The binder, an antibody Fv, covers a glutamate-rich helix and the loop just before it on a nucleotide pyrophosphohydrolase from Gammaproteobacteria. The heavy chain lies over the loop and the first turns of the helix, and the light chain sits farther along.

Target: MNLLEKVLFLEQEAADFGFQWETTAQIIEQIQSECMEISEHLQSKQSMNQSGLQEEIGDLLHAVFSLCVYCQFSPQDTLKKTLEKFERRLQAVKTVAKEKKLNNLQGQSFDELMLIWNLAKKRVG

Starting design: VH: QVQLVQSGAEVKKPGASVKVSCKASGYNITDFFMHWVRQAPGQGLEWMGRIGGRPQFVKYAPRLQDRVTMTRDTSTSTVYMELSSLRSEDTAVYYCARLAVVFEPYWGQGTTVTVSS VL: DVVMTQSPLSLPVTLGQPASISCKSSQSLQTSKGKNYLNWFQQRPGQSPRRLIYWASRRASGVPDRFSGSGSGTDFTLKISRVEAEDVGVYYCMQTFSARDTFGQGTRLEIK

Predicted starting complex, target first:
Amino acid sequence: MNLLEKVLFLEQEAADFGFQWETTAQIIEQIQSECMEISEHLQSKQSMNQSGLQEEIGDLLHAVFSLCVYCQFSPQDTLKKTLEKFERRLQAVKTVAKEKKLNNLQGQSFDELMLIWNLAKKRVG
Amino acid sequence: QVQLVQSGAEVKKPGASVKVSCKASGYNITDFFMHWVRQAPGQGLEWMGRIGGRPQFVKYAPRLQDRVTMTRDTSTSTVYMELSSLRSEDTAVYYCARLAVVFEPYWGQGTTVTVSS
Amino acid sequence: DVVMTQSPLSLPVTLGQPASISCKSSQSLQTSKGKNYLNWFQQRPGQSPRRLIYWASRRASGVPDRFSGSGSGTDFTLKISRVEAEDVGVYYCMQTFSARDTFGQGTRLEIK
Repeated sequence: MNLLEKVLFLEQEAADFGFQWETTAQIIEQIQSECMEISEHLQSKQSMNQSGLQEEIGDLLHAVFSLCVYCQFSPQDTLKKTLEKFERRLQAVKTVAKEKKLNNLQGQSFDELMLIWNLAKKRVG
Repeated sequence: QVQLVQSGAEVKKPGASVKVSCKASGYNITDFFMHWVRQAPGQGLEWMGRIGGRPQFVKYAPRLQDRVTMTRDTSTSTVYMELSSLRSEDTAVYYCARLAVVFEPYWGQGTTVTVSS
Repeated sequence: DVVMTQSPLSLPVTLGQPASISCKSSQSLQTSKGKNYLNWFQQRPGQSPRRLIYWASRRASGVPDRFSGSGSGTDFTLKISRVEAEDVGVYYCMQTFSARDTFGQGTRLEIK
């Protein structure tokens, strides 16, 4: 059983036991709480605690998949659709870079990267 | 724009029941709890209960749980609160409210229920 | 159920002066990750209540920065740094740690 199937399984097992979400807004509140915890971690002078940050990022990932399952979507299908979109756009980014006579995008400013990304989005959706 | 519009004022005798409606527009009522809160004359706010994304997701205040029922009709985007075995102390303004944290709260205009013999 | 106790219940304040309202809960509102499920609401005369503070210290959108919340566990405070005429009303704390929400009794703020 892969990890995406395990997420669905554990969410269903938790719900069957009575450990369950009651509204989508409740899950959004949890996601925002996890984002706040990550932000507080990164602002601390002790931000070098990589184990704690990884755990908080994991909690955020779990909360997002809880929303996915609550809305009755497959975590695997949802992630697949998103990655297919990113793959399509990444190929378009490479095409735009080639048109600009760039072998890669190393050294480009963030603003330049965002311009290329927006062009790619416009071309391929 | 979110709006919560409640049914009109009611006058009831002790022992009767009242059913207050709250029609929501501007969002899907299954995405949020709908809370019911009442305020007796000159008193503070009293939480009565809430109904969530599915009909079984209800919680009631312990003082009221034997007398209160909350339901909803998603086809009309309406939530209902029914209070039975009314007493004079149930005289209050009854509010429906969407109170989810991190979201903008919305309150109905209030429904005055008067219980008198 | 969680009992929420406010003090004072009546708070006359001179315009432009600070105000402070206390809220105590019968049990901790703090999760193992340190989040406090305490809200502050303001009810102006003739209006519906509005949320001022959530998670004990976060201001809701559109709330002036003269309002601040603090505290943790069982002891919480709402402060108004400079009271304005529009701040007249009743202030309630409310816990959402339990599945059954509860309000404090309210604190009536008036201008002297």

The structures here, and every change in binding, come from computation and not from experiment. Residues are numbered sequentially along each chain, without an antibody numbering scheme. Each variant is built on and compared with the reference, the best design so far.

## Heavy-chain 103 and light-chain 58

Heavy-chain F103 rests on target A25 and I28, and light-chain R58 on target M36. Consider F to I at position 103 together with R to M at position 58, which is predicted to worsen binding greatly. The model finds no convincing placement for this variant. Losing the ring from a hydrophobic patch is a plausible cause, but the pair does not isolate it.

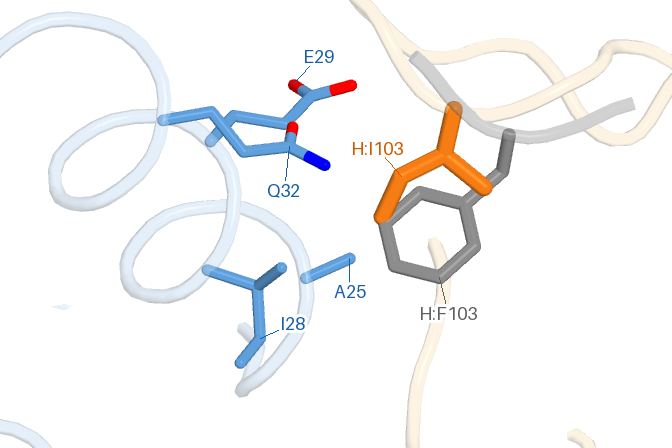
Heavy-chain F to I at position 103, with the old side chain gray, the new one orange, and target A25, I28, E29 and Q32 blue. In every panel, a dashed line is a polar contact in that particular model; the description keeps to bonds found in a majority of the models.

## Heavy-chain 33

Heavy-chain F33, in CDR-H1, lies against target E22, T23 and Q26. The bottom line on F to K at position 33 is far poorer predicted binding. No reliable complex emerges. Lysine might seem a natural partner for E22, but a flexible charged chain probably cannot replace the flat face of a ring.

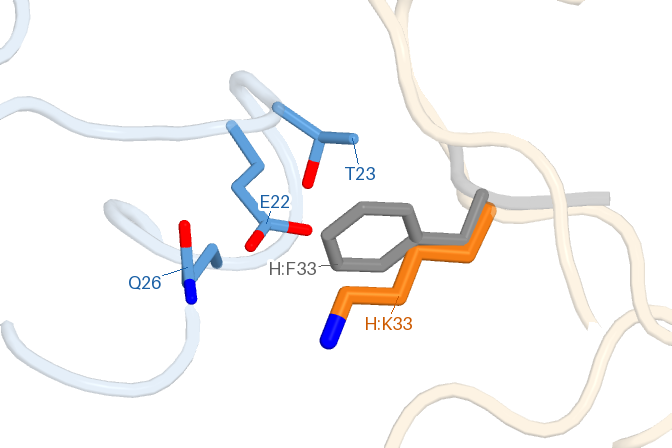
Heavy-chain F to K at position 33, beside target E22, T23 and Q26.

## Light-chain 37

The edit is Y to K at light-chain position 37, where the tyrosine only grazes target Q30. One would expect this variant to bind more tightly than the reference, and it becomes the new reference.

The lysine just reaches target E29. Light-chain W55 gains a hydrogen bond to E29, while the heavy-chain V101 backbone loses its bond to E29 and light-chain K35 its bond to target S33. Positive charge near an acidic helix may help, though these exchanges do not clearly explain the gain.

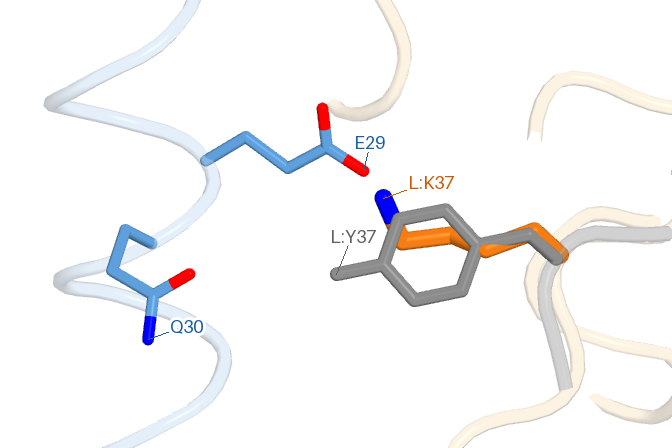
Light-chain Y to K at position 37, near target E29 and Q30.

## Light-chain 35 and 55

Light-chain K35 leans on target S33, while light-chain W55 hydrogen-bonds to target E29 and covers E29, Q32, S33 and M36. For predicted binding, K to T at position 35 with W to Y at position 55 makes the binder inferior to the reference. Tyrosine keeps the hydrogen bond but gives up Q32 and S33, and threonine hardly reaches S33. Reduced coverage of the helix is the likely cost, from either edit or both.

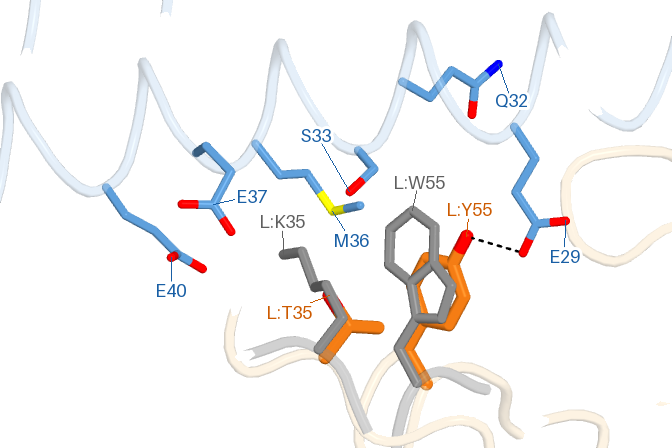
Light-chain W to Y at position 55 and K to T at position 35, with target E29, Q32, S33 and M36.

## Light-chain 35

Light-chain K35 still sits against target S33. Consider K to P at position 35, which is predicted to improve binding and is carried forward. Proline contacts both S33 and target M36, and light-chain K33 trades a salt bridge with target D59 for one with target E55. The compact ring probably suits the methionine and may also stiffen CDR-L1.

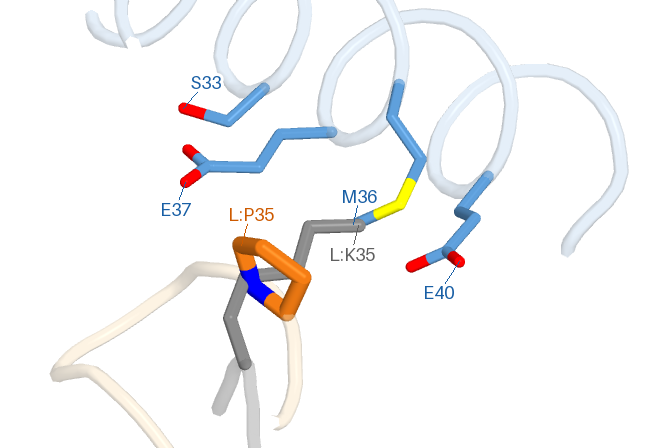
Light-chain K to P at position 35, with target S33, M36, E37 and E40.

## Heavy-chain 33 and light-chain 34

This variant combines F to K at heavy-chain position 33 with G to L at light-chain position 34. The phenylalanine covers target E22, T23 and Q26, and the glycine backbone hydrogen-bonds to target E37. The net result is poorer predicted binding.

Both new residues merely brush the target, and the backbone bond is gone. The drop is smaller than with lysine alone, but the reference has changed, so leucine cannot be credited with softening it.

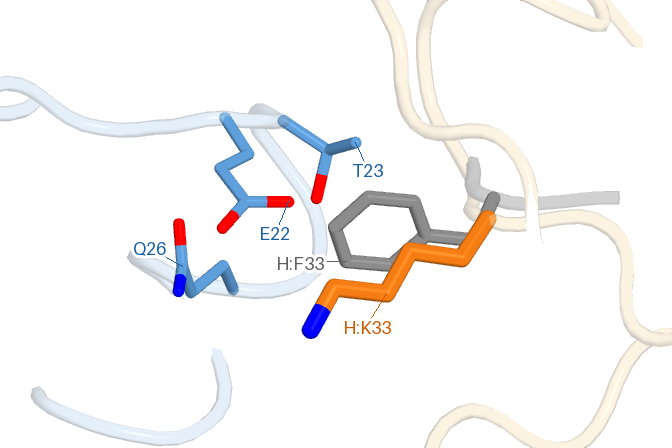
Heavy-chain F to K at position 33 in the paired variant, with target E22, T23 and Q26.

## Proline at heavy-chain 33

F to P at heavy-chain position 33 again removes the aromatic ring from target E22, T23 and Q26. One would expect this variant to bind more weakly than the reference. Proline retains only the T23 contact, and seems too short to span the junction of loop and helix.

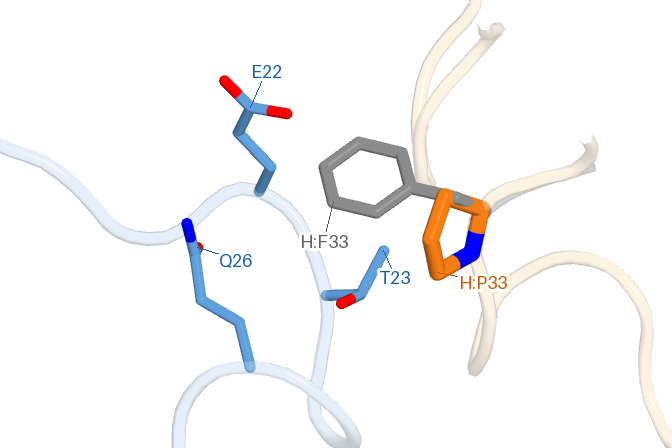
Heavy-chain F to P at position 33, facing target E22, T23 and Q26.

## Heavy-chain 100

Heavy-chain A100, in CDR-H3, makes glancing contact with target A25. In terms of modelled binding, A to W at position 100 leaves the binder far inferior to the reference. The variant cannot be placed with confidence. There is probably no room for an indole here without displacing the loop or the target.

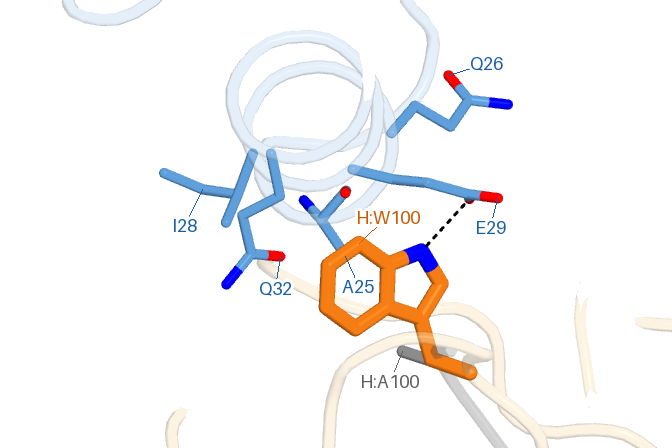
Heavy-chain A to W at position 100, with target A25, Q26, I28, E29 and Q32.

## Light-chain 58

Light-chain R58 lies along target M36. Consider R to I at position 58, which is predicted to leave binding about the same, so the reference keeps arginine. Isoleucine makes no persistent contact, suggesting that this position contributes little. That casts suspicion on the heavy-chain F103 edit in the first variant, although position 58 carries methionine there.

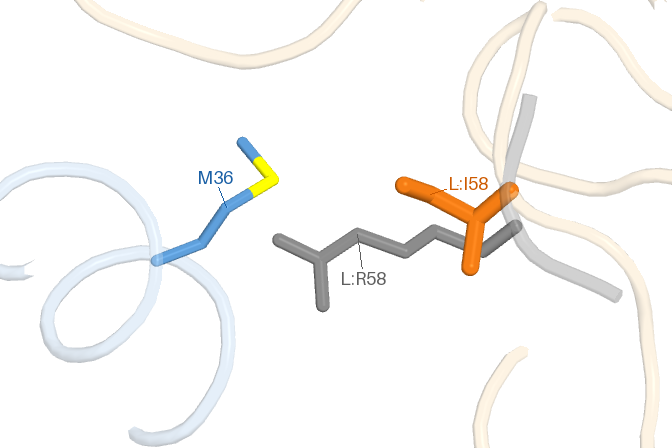
Light-chain R to I at position 58, beside target M36.

## Heavy-chain 32 and 54

Heavy-chain F32 rests on target A25, and heavy-chain R54 skims target E22. The bottom line on F to L at position 32 with R to W at position 54 is much poorer computed binding. There is no trustworthy complex to inspect. Lost aromatic packing or added bulk in CDR-H2 could be responsible.

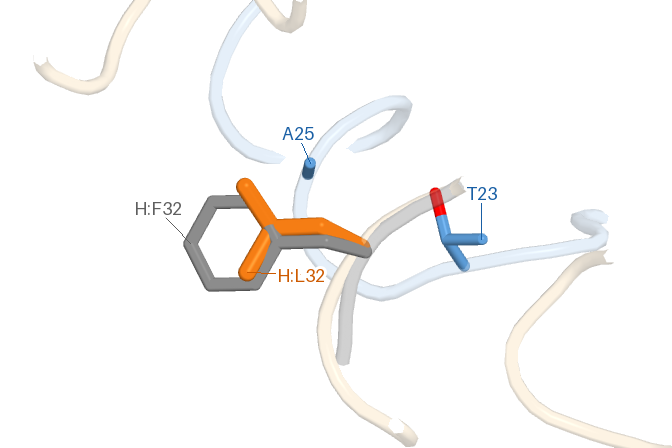
Heavy-chain F to L at position 32, with target T23 and A25.

## Heavy-chain 101

V to I at heavy-chain position 101 adds a carbon to a side chain that presses against target E29. This variant is expected to bind more weakly than the reference. Isoleucine touches the same residue, so the contacts do not explain the loss; the space may simply be tight.

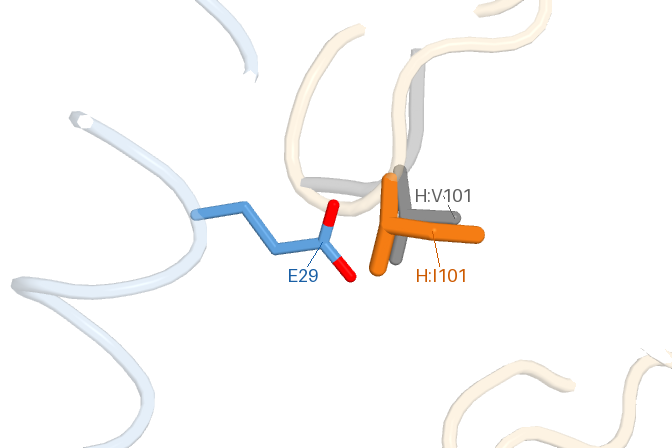
Heavy-chain V to I at position 101, against target E29.

## Heavy-chain 31

Heavy-chain D31 hydrogen-bonds to target T24 through both side chain and backbone, and shares a backbone bond with target A25. In terms of predicted binding, D to L at position 31 puts the binder below the reference.

Leucine maintains backbone bonding and leans on T24, but the side-chain bond disappears, as does the contact of light-chain P35 with target S33. A hydrogen-bond acceptor probably suits the start of this helix better than a hydrocarbon does.

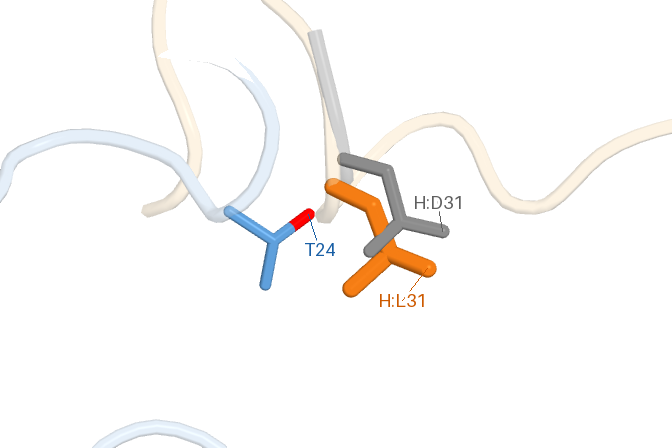
Heavy-chain D to L at position 31, next to target T24.

## Heavy-chain 102 and light-chain 55

Heavy-chain V102 and light-chain W55 both lie on target E29 and Q32; the tryptophan also hydrogen-bonds to E29 and reaches target S33 and M36. Consider V to N at position 102 with W to N at position 55, which is predicted to worsen binding sharply. No dependable binding arrangement remains. Small polar amides probably cannot replace this nonpolar surface, though each edit's share is unknown.

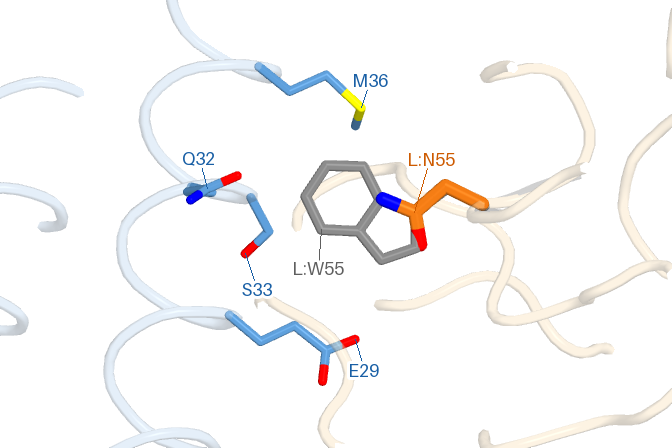
Light-chain W to N at position 55, laid onto the earlier design's pose, with target E29, Q32, S33 and M36.

## Heavy-chain 33 and 57

The heavy-chain edits are F to H at position 33, over target E22, T23 and Q26, and F to Y at position 57, over target Q20 and E22. The upshot is improved predicted binding, and both edits are kept.

Each ring preserves its packing and adds a hydrogen bond, histidine to E22 and tyrosine to Q20. The backbone bond with E22 passes from heavy-chain G53 to R54, which also contacts and hydrogen-bonds to target Y70. Adding polar groups while keeping flat rings likely suits this loop, though neither edit is tested alone.

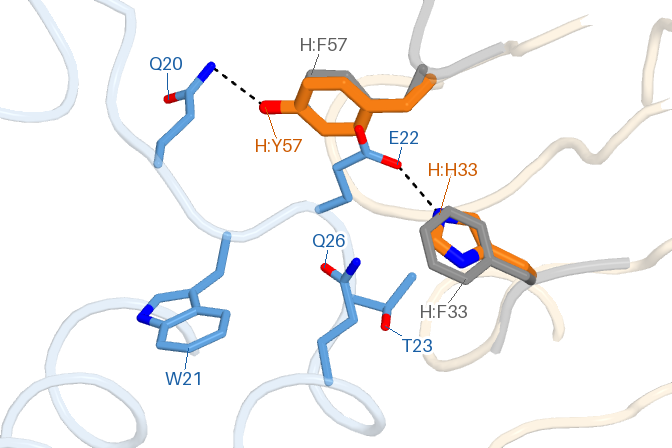
Heavy-chain F to H at position 33 and F to Y at position 57, with target Q20, W21, E22, T23 and Q26.

## What the predictions favor

That variant is the best overall, combining light-chain K37 and P35 with heavy-chain H33 and Y57. It is predicted to bind far better than the start, with moderate confidence in the modelled interface.

Final design: VH: QVQLVQSGAEVKKPGASVKVSCKASGYNITDFHMHWVRQAPGQGLEWMGRIGGRPQYVKYAPRLQDRVTMTRDTSTSTVYMELSSLRSEDTAVYYCARLAVVFEPYWGQGTTVTVSS VL: DVVMTQSPLSLPVTLGQPASISCKSSQSLQTSKGPNKLNWFQQRPGQSPRRLIYWASRRASGVPDRFSGSGSGTDFTLKISRVEAEDVGVYYCMQTFSARDTFGQGTRLEIK

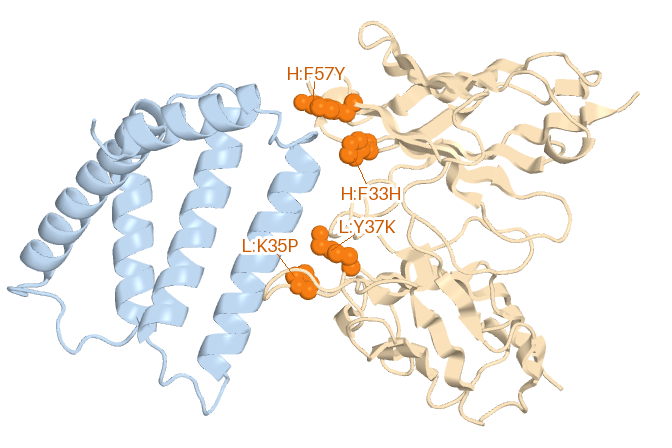
The final complex, with the target pale blue, the binder pale orange and side chains that differ from the start as orange spheres.

Over target Q20 to Q26, the predictions favor flat rings that can hydrogen-bond at heavy-chain 33 and 57, and aspartate over leucine at heavy-chain 31. Heavy-chain R50 forms a salt bridge with target E22, while heavy-chain F32 and F103 cover target A25, although none of these is tested alone.

Along the helix, they favor compact side chains at heavy-chain 100 and 101, probably with nonpolar packing from heavy-chain V102 and the broad ring of light-chain W55. They also favor light-chain P35 against target M36, and light-chain K37, which forms a salt bridge with target E29 in the final model. Light-chain 58 appears tolerant, even though its arginine ends up paired with target E40.

The changes to avoid are lysine or proline at heavy-chain 33, extra bulk at heavy-chain 100 or 101, and probably any shrinking of light-chain W55. Acidic as this surface is, positive charge appears to help only where it does not cost close packing.